Researcher: The target is a TF-B3 domain-containing protein from Apioideae.

Target sequence: MNAMAQEDIAAALQLCSWKHLDLDPQTAHELEEDRRYHKQRLQQPLPPLNHRDEQTMQYVPPTMNDKFPSVLRGLVGEYCSPSWEKKLTESDLLDTQTRLLLKRSYVKKDLFPLLSTRQADKLKNGGFVVNVYDRRGNIYEMEFKLWGIKAYVLTNHNWILFARHHNLVKDEDWITLWMFKHVDTHQICFAIISEKRPLATVPAAAGEKRKKVGRMVT

Starting binder: MKKELREVLNQIDAGIEMVRQDLADTEANEKVSEETKRELKDLGKRLEREFAEIKAHPEDSKKELARKLKRLDDLAEKLDKRFDEIDAQ

Predicted structure:
Amino acid sequence: MNAMAQEDIAAALQLCSWKHLDLDPQTAHELEEDRRYHKQRLQQPLPPLNHRDEQTMQYVPPTMNDKFPSVLRGLVGEYCSPSWEKKLTESDLLDTQTRLLLKRSYVKKDLFPLLSTRQADKLKNGGFVVNVYDRRGNIYEMEFKLWGIKAYVLTNHNWILFARHHNLVKDEDWITLWMFKHVDTHQICFAIISEKRPLATVPAAAGEKRKKVGRMVT
Amino acid sequence: MKKELREVLNQIDAGIEMVRQDLADTEANEKVSEETKRELKDLGKRLEREFAEIKAHPEDSKKELARKLKRLDDLAEKLDKRFDEIDAQ
């Protein structure tokens, strides 16, 4: 079983590059160069973020609005991104995809300017590990990366655990997301909170007719 | 093997979902010319047709699949550059 799981992982990596599918020699060479480049990027440790650990007056970045969890405010260092709201879709909650899809313009306009050149390069080349905090300060380790054909995601199975722990439901639950730099570690982090959309004061359920009683179910 | 292909198709689905979001934003943007909106819509439709072709032919050889995936990647790169140009204006 474990040997088969390793073989499945290797096959998935080959298929994800799809450039290995019985290709001519020049195409195969290009794929090998791309694979080597990405492997080197993934294996490089981040340089330590050195900074004075002097007490810092709690600065509240202008983009940290009232929804930002108060318990997390002490973690925010140099900056915090503008918030971004998303109504969760079915695809965000599929166990088989294990990712939260981020809006391209939000990432490029509001997140990229806050990343170092190295972090932005890593985002495009295999991604990097981030800590995602919920409203209570629980930590879910995920990957922030550019996926497939230009999809920016927070991914791995911990996104699904986050969704399950917070009972998130497609097309009903909204999330609010921020990216911030950790005050102590200087690493990129996210905060994600969720809320259910309140029902309108006018009942929205009138679209269904009264149900017919189906009696003969056993 | 079918699981790995499904994972690749799921990643492409995410990319197409992102393109749909960007197209909707562009359509609502009054500063974008109608000519540009048409160009982007046409590219988006082509991207979706190429993906549908991949899904409709699970019998494709690996070589044929690789060609189709490269065309998808080229279209997505073109769309991404066009959206970047629009965002810069």

All structures and outcomes here are computed predictions, not measurements.

The first variant is E4→L + L69→Y. Binder E4, in helix 1, has no stable target contact, and L69, in helix 3, grazes target W18. Which is predicted to bind more strongly, variant or start?

Modeller: The variant is predicted to be stronger and becomes the baseline. L4 rests against target L15. Y69 meets target Q14, W18, G148 and I149, hydrogen bonding to Q14 and the G148 backbone, and the pose shifts. Both edits plausibly bury more nonpolar surface, so neither gets sole credit.

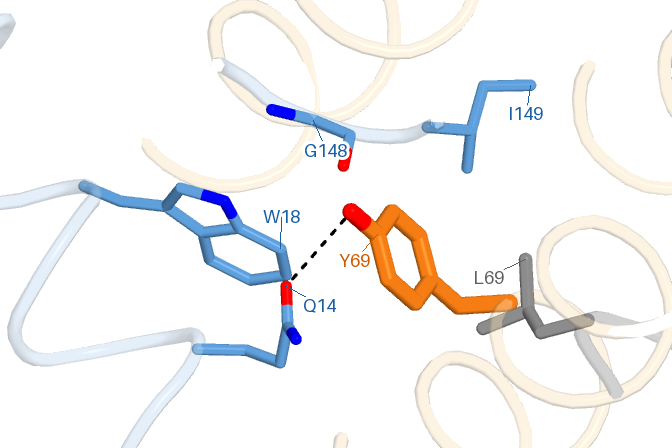
L69→Y, with the old side chain gray, the new one orange, and target Q14, W18, G148 and I149 blue. Here and below, any dashes link polar atoms that lie close in one sampled model; the text follows the consensus of the predictions, so the two can differ.

Researcher: In helix 1, binder Q11 touches target W18, L21 and W147, hydrogen bonding to W18 and the G148 backbone. In helix 3, D73 brushes target I149. Should Q11→H + D73→K bind worse in the model?

Modeller: No, about the same, so the baseline stays. H11 keeps only target W147, K73 leans on target I149, and binder Y69 loses its backbone hydrogen bond. Gains and losses may cancel.

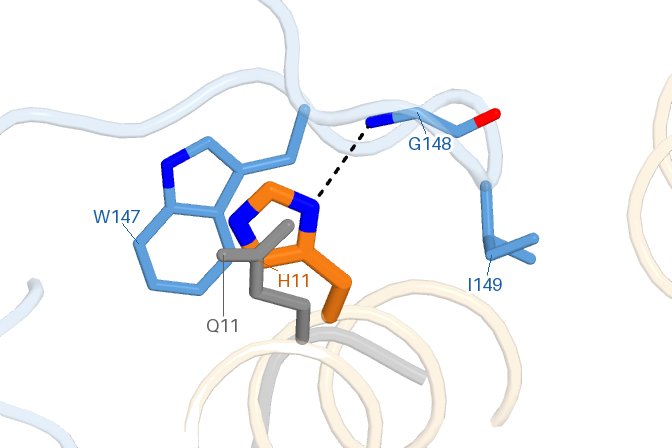
Q11→H near target W147, G148 and I149, with the old binder overlaid on the new pose.

Researcher: Binder A14, in helix 1, sits against target W147, while D84, in helix 3, forms salt bridges with target R104 and K108. Would A14→E + D84→S change predicted binding?

Modeller: Yes, it is predicted to be far weaker, and both edits are dropped. No reliable pose emerges, so the new contacts are unknown. Glutamate may crowd a tight site and serine removes a useful charge, but their effects cannot be separated.

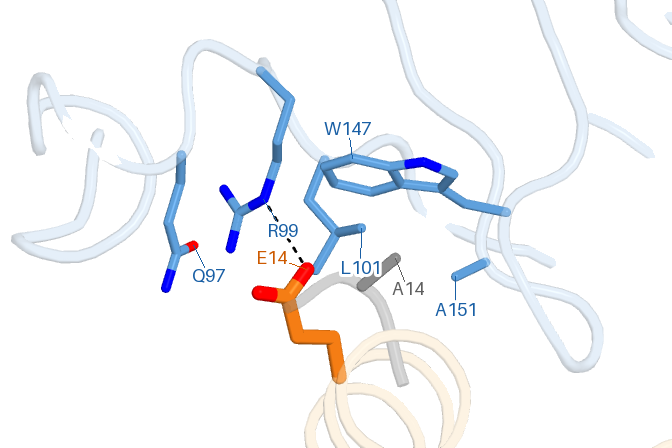
A14→E with target Q97, R99, L101, W147 and A151.

Researcher: Binder D13, in helix 1, only skims target Q97. With D13→Q, is binding predicted to drop?

Modeller: No, it is predicted to stay level, and D13 remains. Glutamine makes the same faint contact, suggesting the charge matters little here.

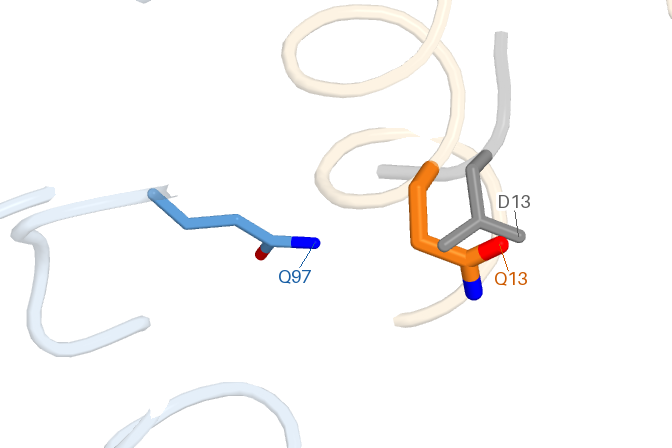
D13→Q beside target Q97.

Researcher: Binder D80, in helix 3, forms salt bridges with target R104 and K108, makes a backbone hydrogen bond with R104, and touches target K150. How does D80→W rank against the baseline?

Modeller: The baseline is predicted to bind more strongly and stays. Tryptophan lies against target R104, L146, K150 and Y152 but cannot pair with positive charges. The added packing apparently fails to replace the acid, even though binder D22 gains a salt bridge to R104.

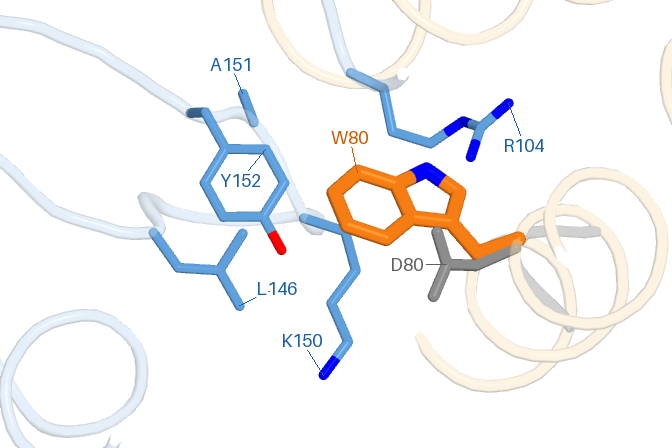
D80→W among target R104, L146, K150 and Y152, with the old binder overlaid on the new pose.

Researcher: Back to binder Q11 and its hydrogen bonds to target W18 and G148. Should we expect Q11→L to bind worse?

Modeller: No, the prediction is about the same, so Q11 stays. Leucine contacts target W147 and G148 without those bonds, and binder Y69 loses its own bond to G148. Nonpolar packing may be an adequate substitute.

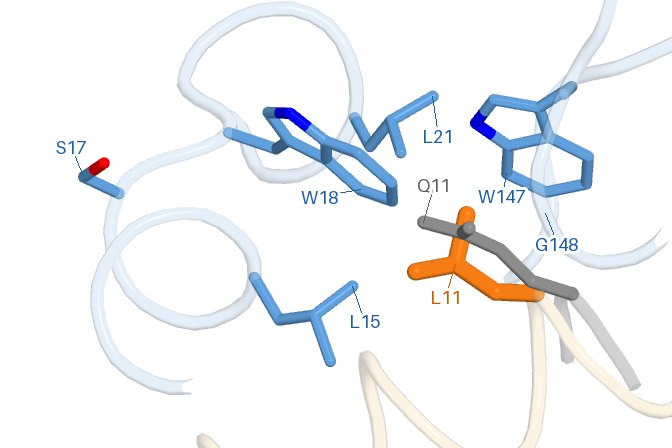
Q11→L with target L15, W18, L21, W147 and G148.

Researcher: In the baseline, binder D22 in helix 1 touches target R104 without a salt bridge. Would D22→E make a difference?

Modeller: Yes, modelled binding is stronger, and this becomes the baseline. E22 forms a salt bridge with target R104 and a hydrogen bond to the target S105 backbone. The extra methylene probably brings the same charge within better reach. The pose also shifts, with binder M18 trading target L101, A151 and Y152 for K150.

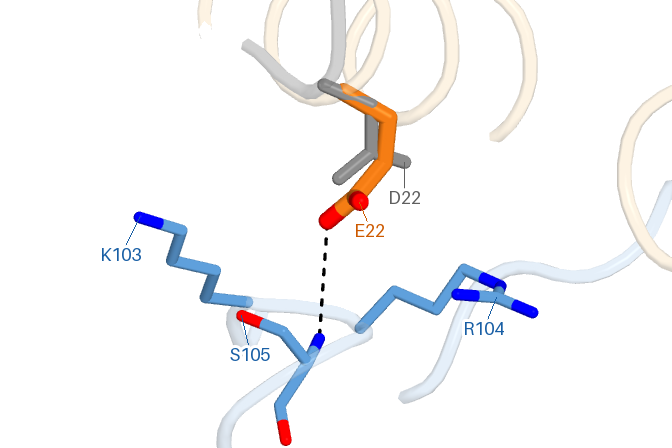
D22→E beside target K103, R104 and S105.

Researcher: Binder Q21, in helix 1, just reaches target K103. Assuming Q21→N, is binding predicted to fall?

Modeller: No, it is predicted to hold level, and the baseline is unchanged. The shorter amide has no lasting target contact, so that glancing touch probably contributes little.

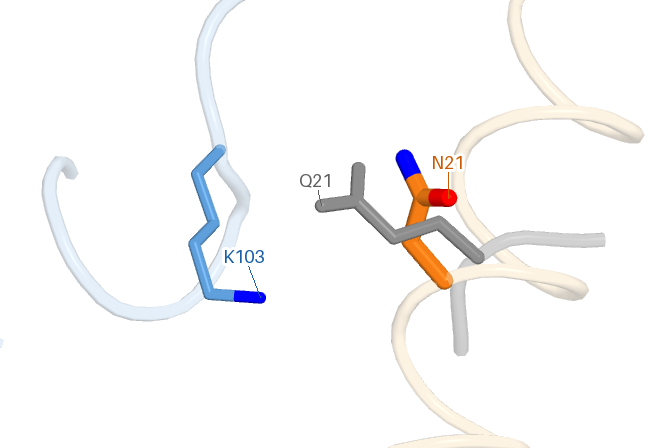
Q21→N near target K103.

Researcher: Binder I12, in helix 1, grazes target I149, while L72, in helix 3, has no consistent target contact. Which ranks higher, I12→V + L72→A or the baseline?

Modeller: Neither; they look equivalent in the prediction, and the baseline stands. In a shifted pose, V12 settles against target I149 and A72 brushes it. Binder K3, L4 and E7 gain contacts, while N10 and Y69 lose hydrogen bonds to the target backbone, perhaps an even trade.

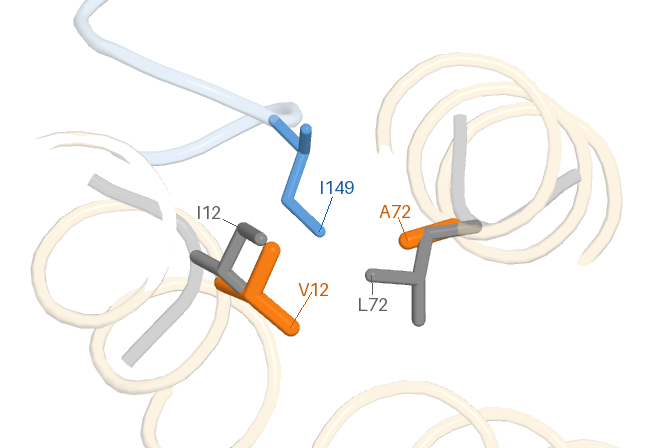
I12→V + L72→A around target I149, with the old binder overlaid on the new pose.

Researcher: Binder D80 still pairs with target R104 and K108. Is D80→I expected to bind worse?

Modeller: Yes, predicted binding is worse, so D80 stays. Isoleucine touches target R104 and K150 but forms no salt bridges. Binder E22 loses its bridge to R104, F83 loses its packing there, and E17 comes near the like charge of target D92. Both nonpolar replacements do worse, suggesting the acid matters.

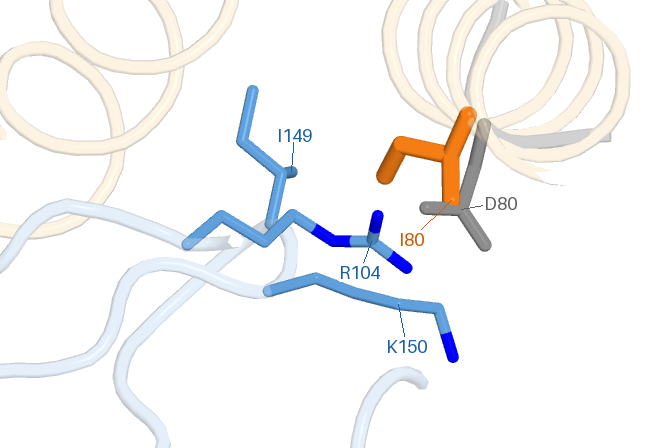
D80→I with target R104, I149 and K150, with the old binder overlaid on the new pose.

Researcher: D13→Q comes up again, now with binder E22 present and D13 still skimming target Q97. Does it behave any differently from the baseline?

Modeller: No, computed binding is essentially unchanged, and the edit is not kept. Although the pose moves, Q13 hardly reaches target Q97, again suggesting a peripheral position.

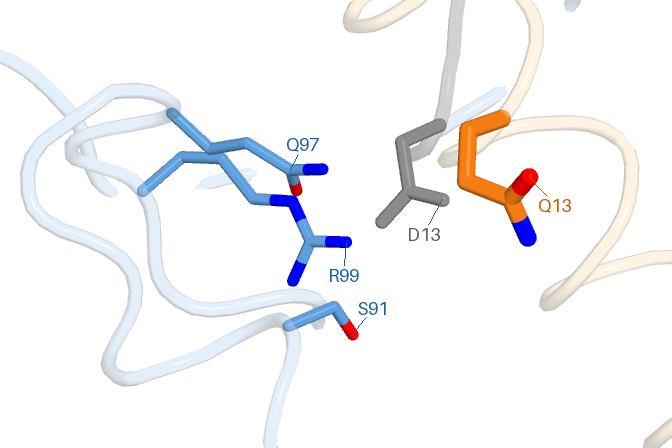
D13→Q with target S91, Q97 and R99.

Researcher: Binder F83, in helix 3, lies against target R104. With F83→I, is binding predicted to drop?

Modeller: Yes, it is predicted to drop, so F83 remains. Isoleucine still touches R104, but the pose shifts and binder E22 loses its salt bridge there. The flat aromatic ring may hold the arginine in place for the surrounding acids.

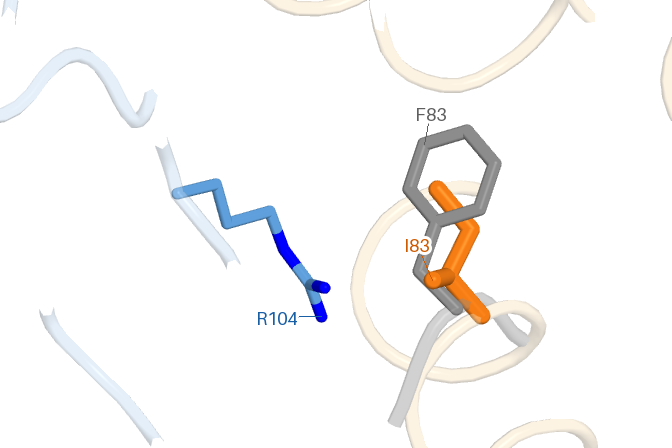
F83→I beside target R104.

Researcher: Binder I16, in helix 1, makes marginal contact with target I149. How does I16→T compare with the baseline?

Modeller: They are predicted to be equivalent, so I16 stays. Threonine's contact is just as marginal, which may explain why a smaller, polar residue is tolerated. Binder I12 gains packing with target I149, while Y69 loses its backbone hydrogen bond.

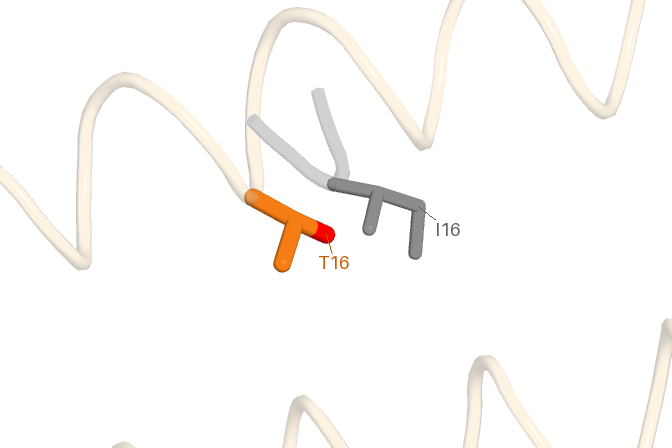
I16→T, with no target residue close enough to be drawn.

Researcher: Binder M18, in helix 1, contacts target R104 and K150. Should we expect M18→W to bind worse?

Modeller: No, it is expected to bind about the same, and M18 is retained. Tryptophan keeps both contacts, adds target A151, and hydrogen bonds to the target backbone at I149 and K150. That may be offset as binder Y69 loses its bond to target G148 and binder D80 its contact with K150.

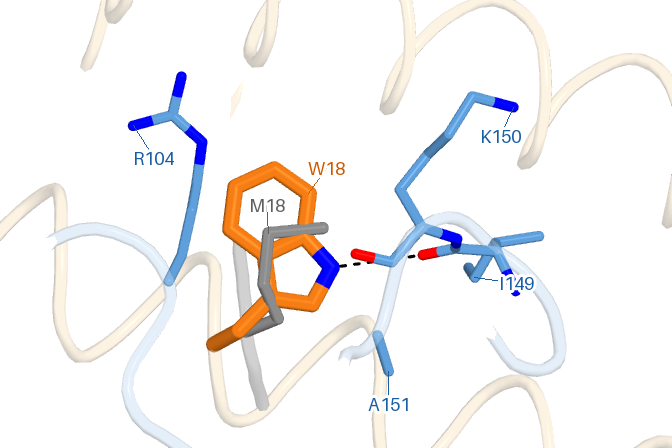
Binder M18→W among target R104, I149, K150 and A151.

Researcher: Binder A14 still sits against target W147. Would A14→V alone change predicted binding?

Modeller: Yes, it is predicted to be weaker, so alanine stays. Valine touches target R99, L101, W147 and A151, but the pose shifts, costing binder E22 its salt bridge and Y69 its backbone hydrogen bond. The site seems too tight for extra bulk, which also fits the glutamate variant.

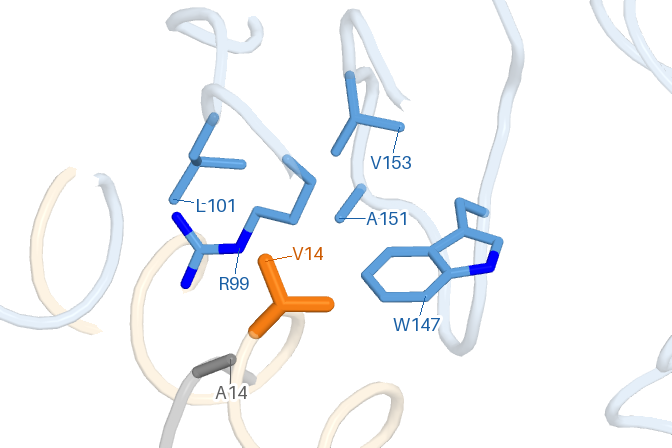
A14→V among target R99, L101, W147, A151 and V153.

Researcher: Which design is best overall?

Modeller: The one carrying E4→L + D22→E + L69→Y. It is predicted to bind far better than the start, with a confidently modelled interface.

Final binder: MKKLLREVLNQIDAGIEMVRQELADTEANEKVSEETKRELKDLGKRLEREFAEIKAHPEDSKKELARKYKRLDDLAEKLDKRFDEIDAQ

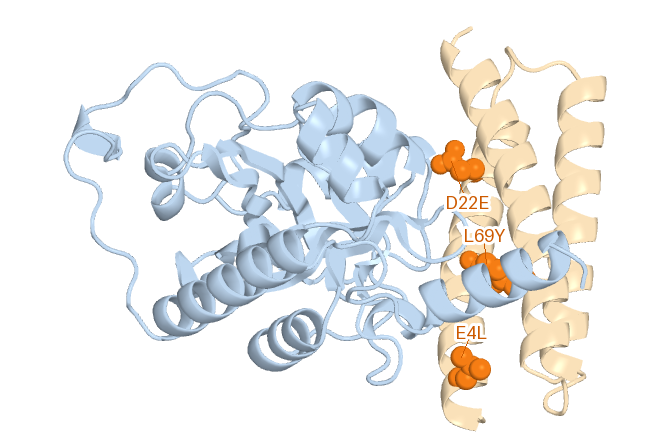
The final complex, with the target pale blue, the binder pale orange, and the side chains from E4→L + D22→E + L69→Y as orange spheres.

Researcher: What does this target want from a binder?

Modeller: The predictions favor acids around target R104 and K108: binder E22, D80, D84 and D87, with aromatic F83 against the arginine. Single edits support glutamate's reach at 22, the acid at 80 and the ring at 83. Binder E17, D25 and E77 pair with target R99, K103 and K150 respectively, though no variant tests them.

Along target W147 to I149, they favor a small residue at binder position 14 and tyrosine at 69, whose benefit is seen only together with L4. Binder positions 11, 12, 13, 16, 18, 21, 72 and 73 tolerate the edits tried without gain. The predictions argue against enlarging A14, replacing F83 with isoleucine, or trading the charge of D80 for nonpolar bulk, even when the new side chain touches more of the target.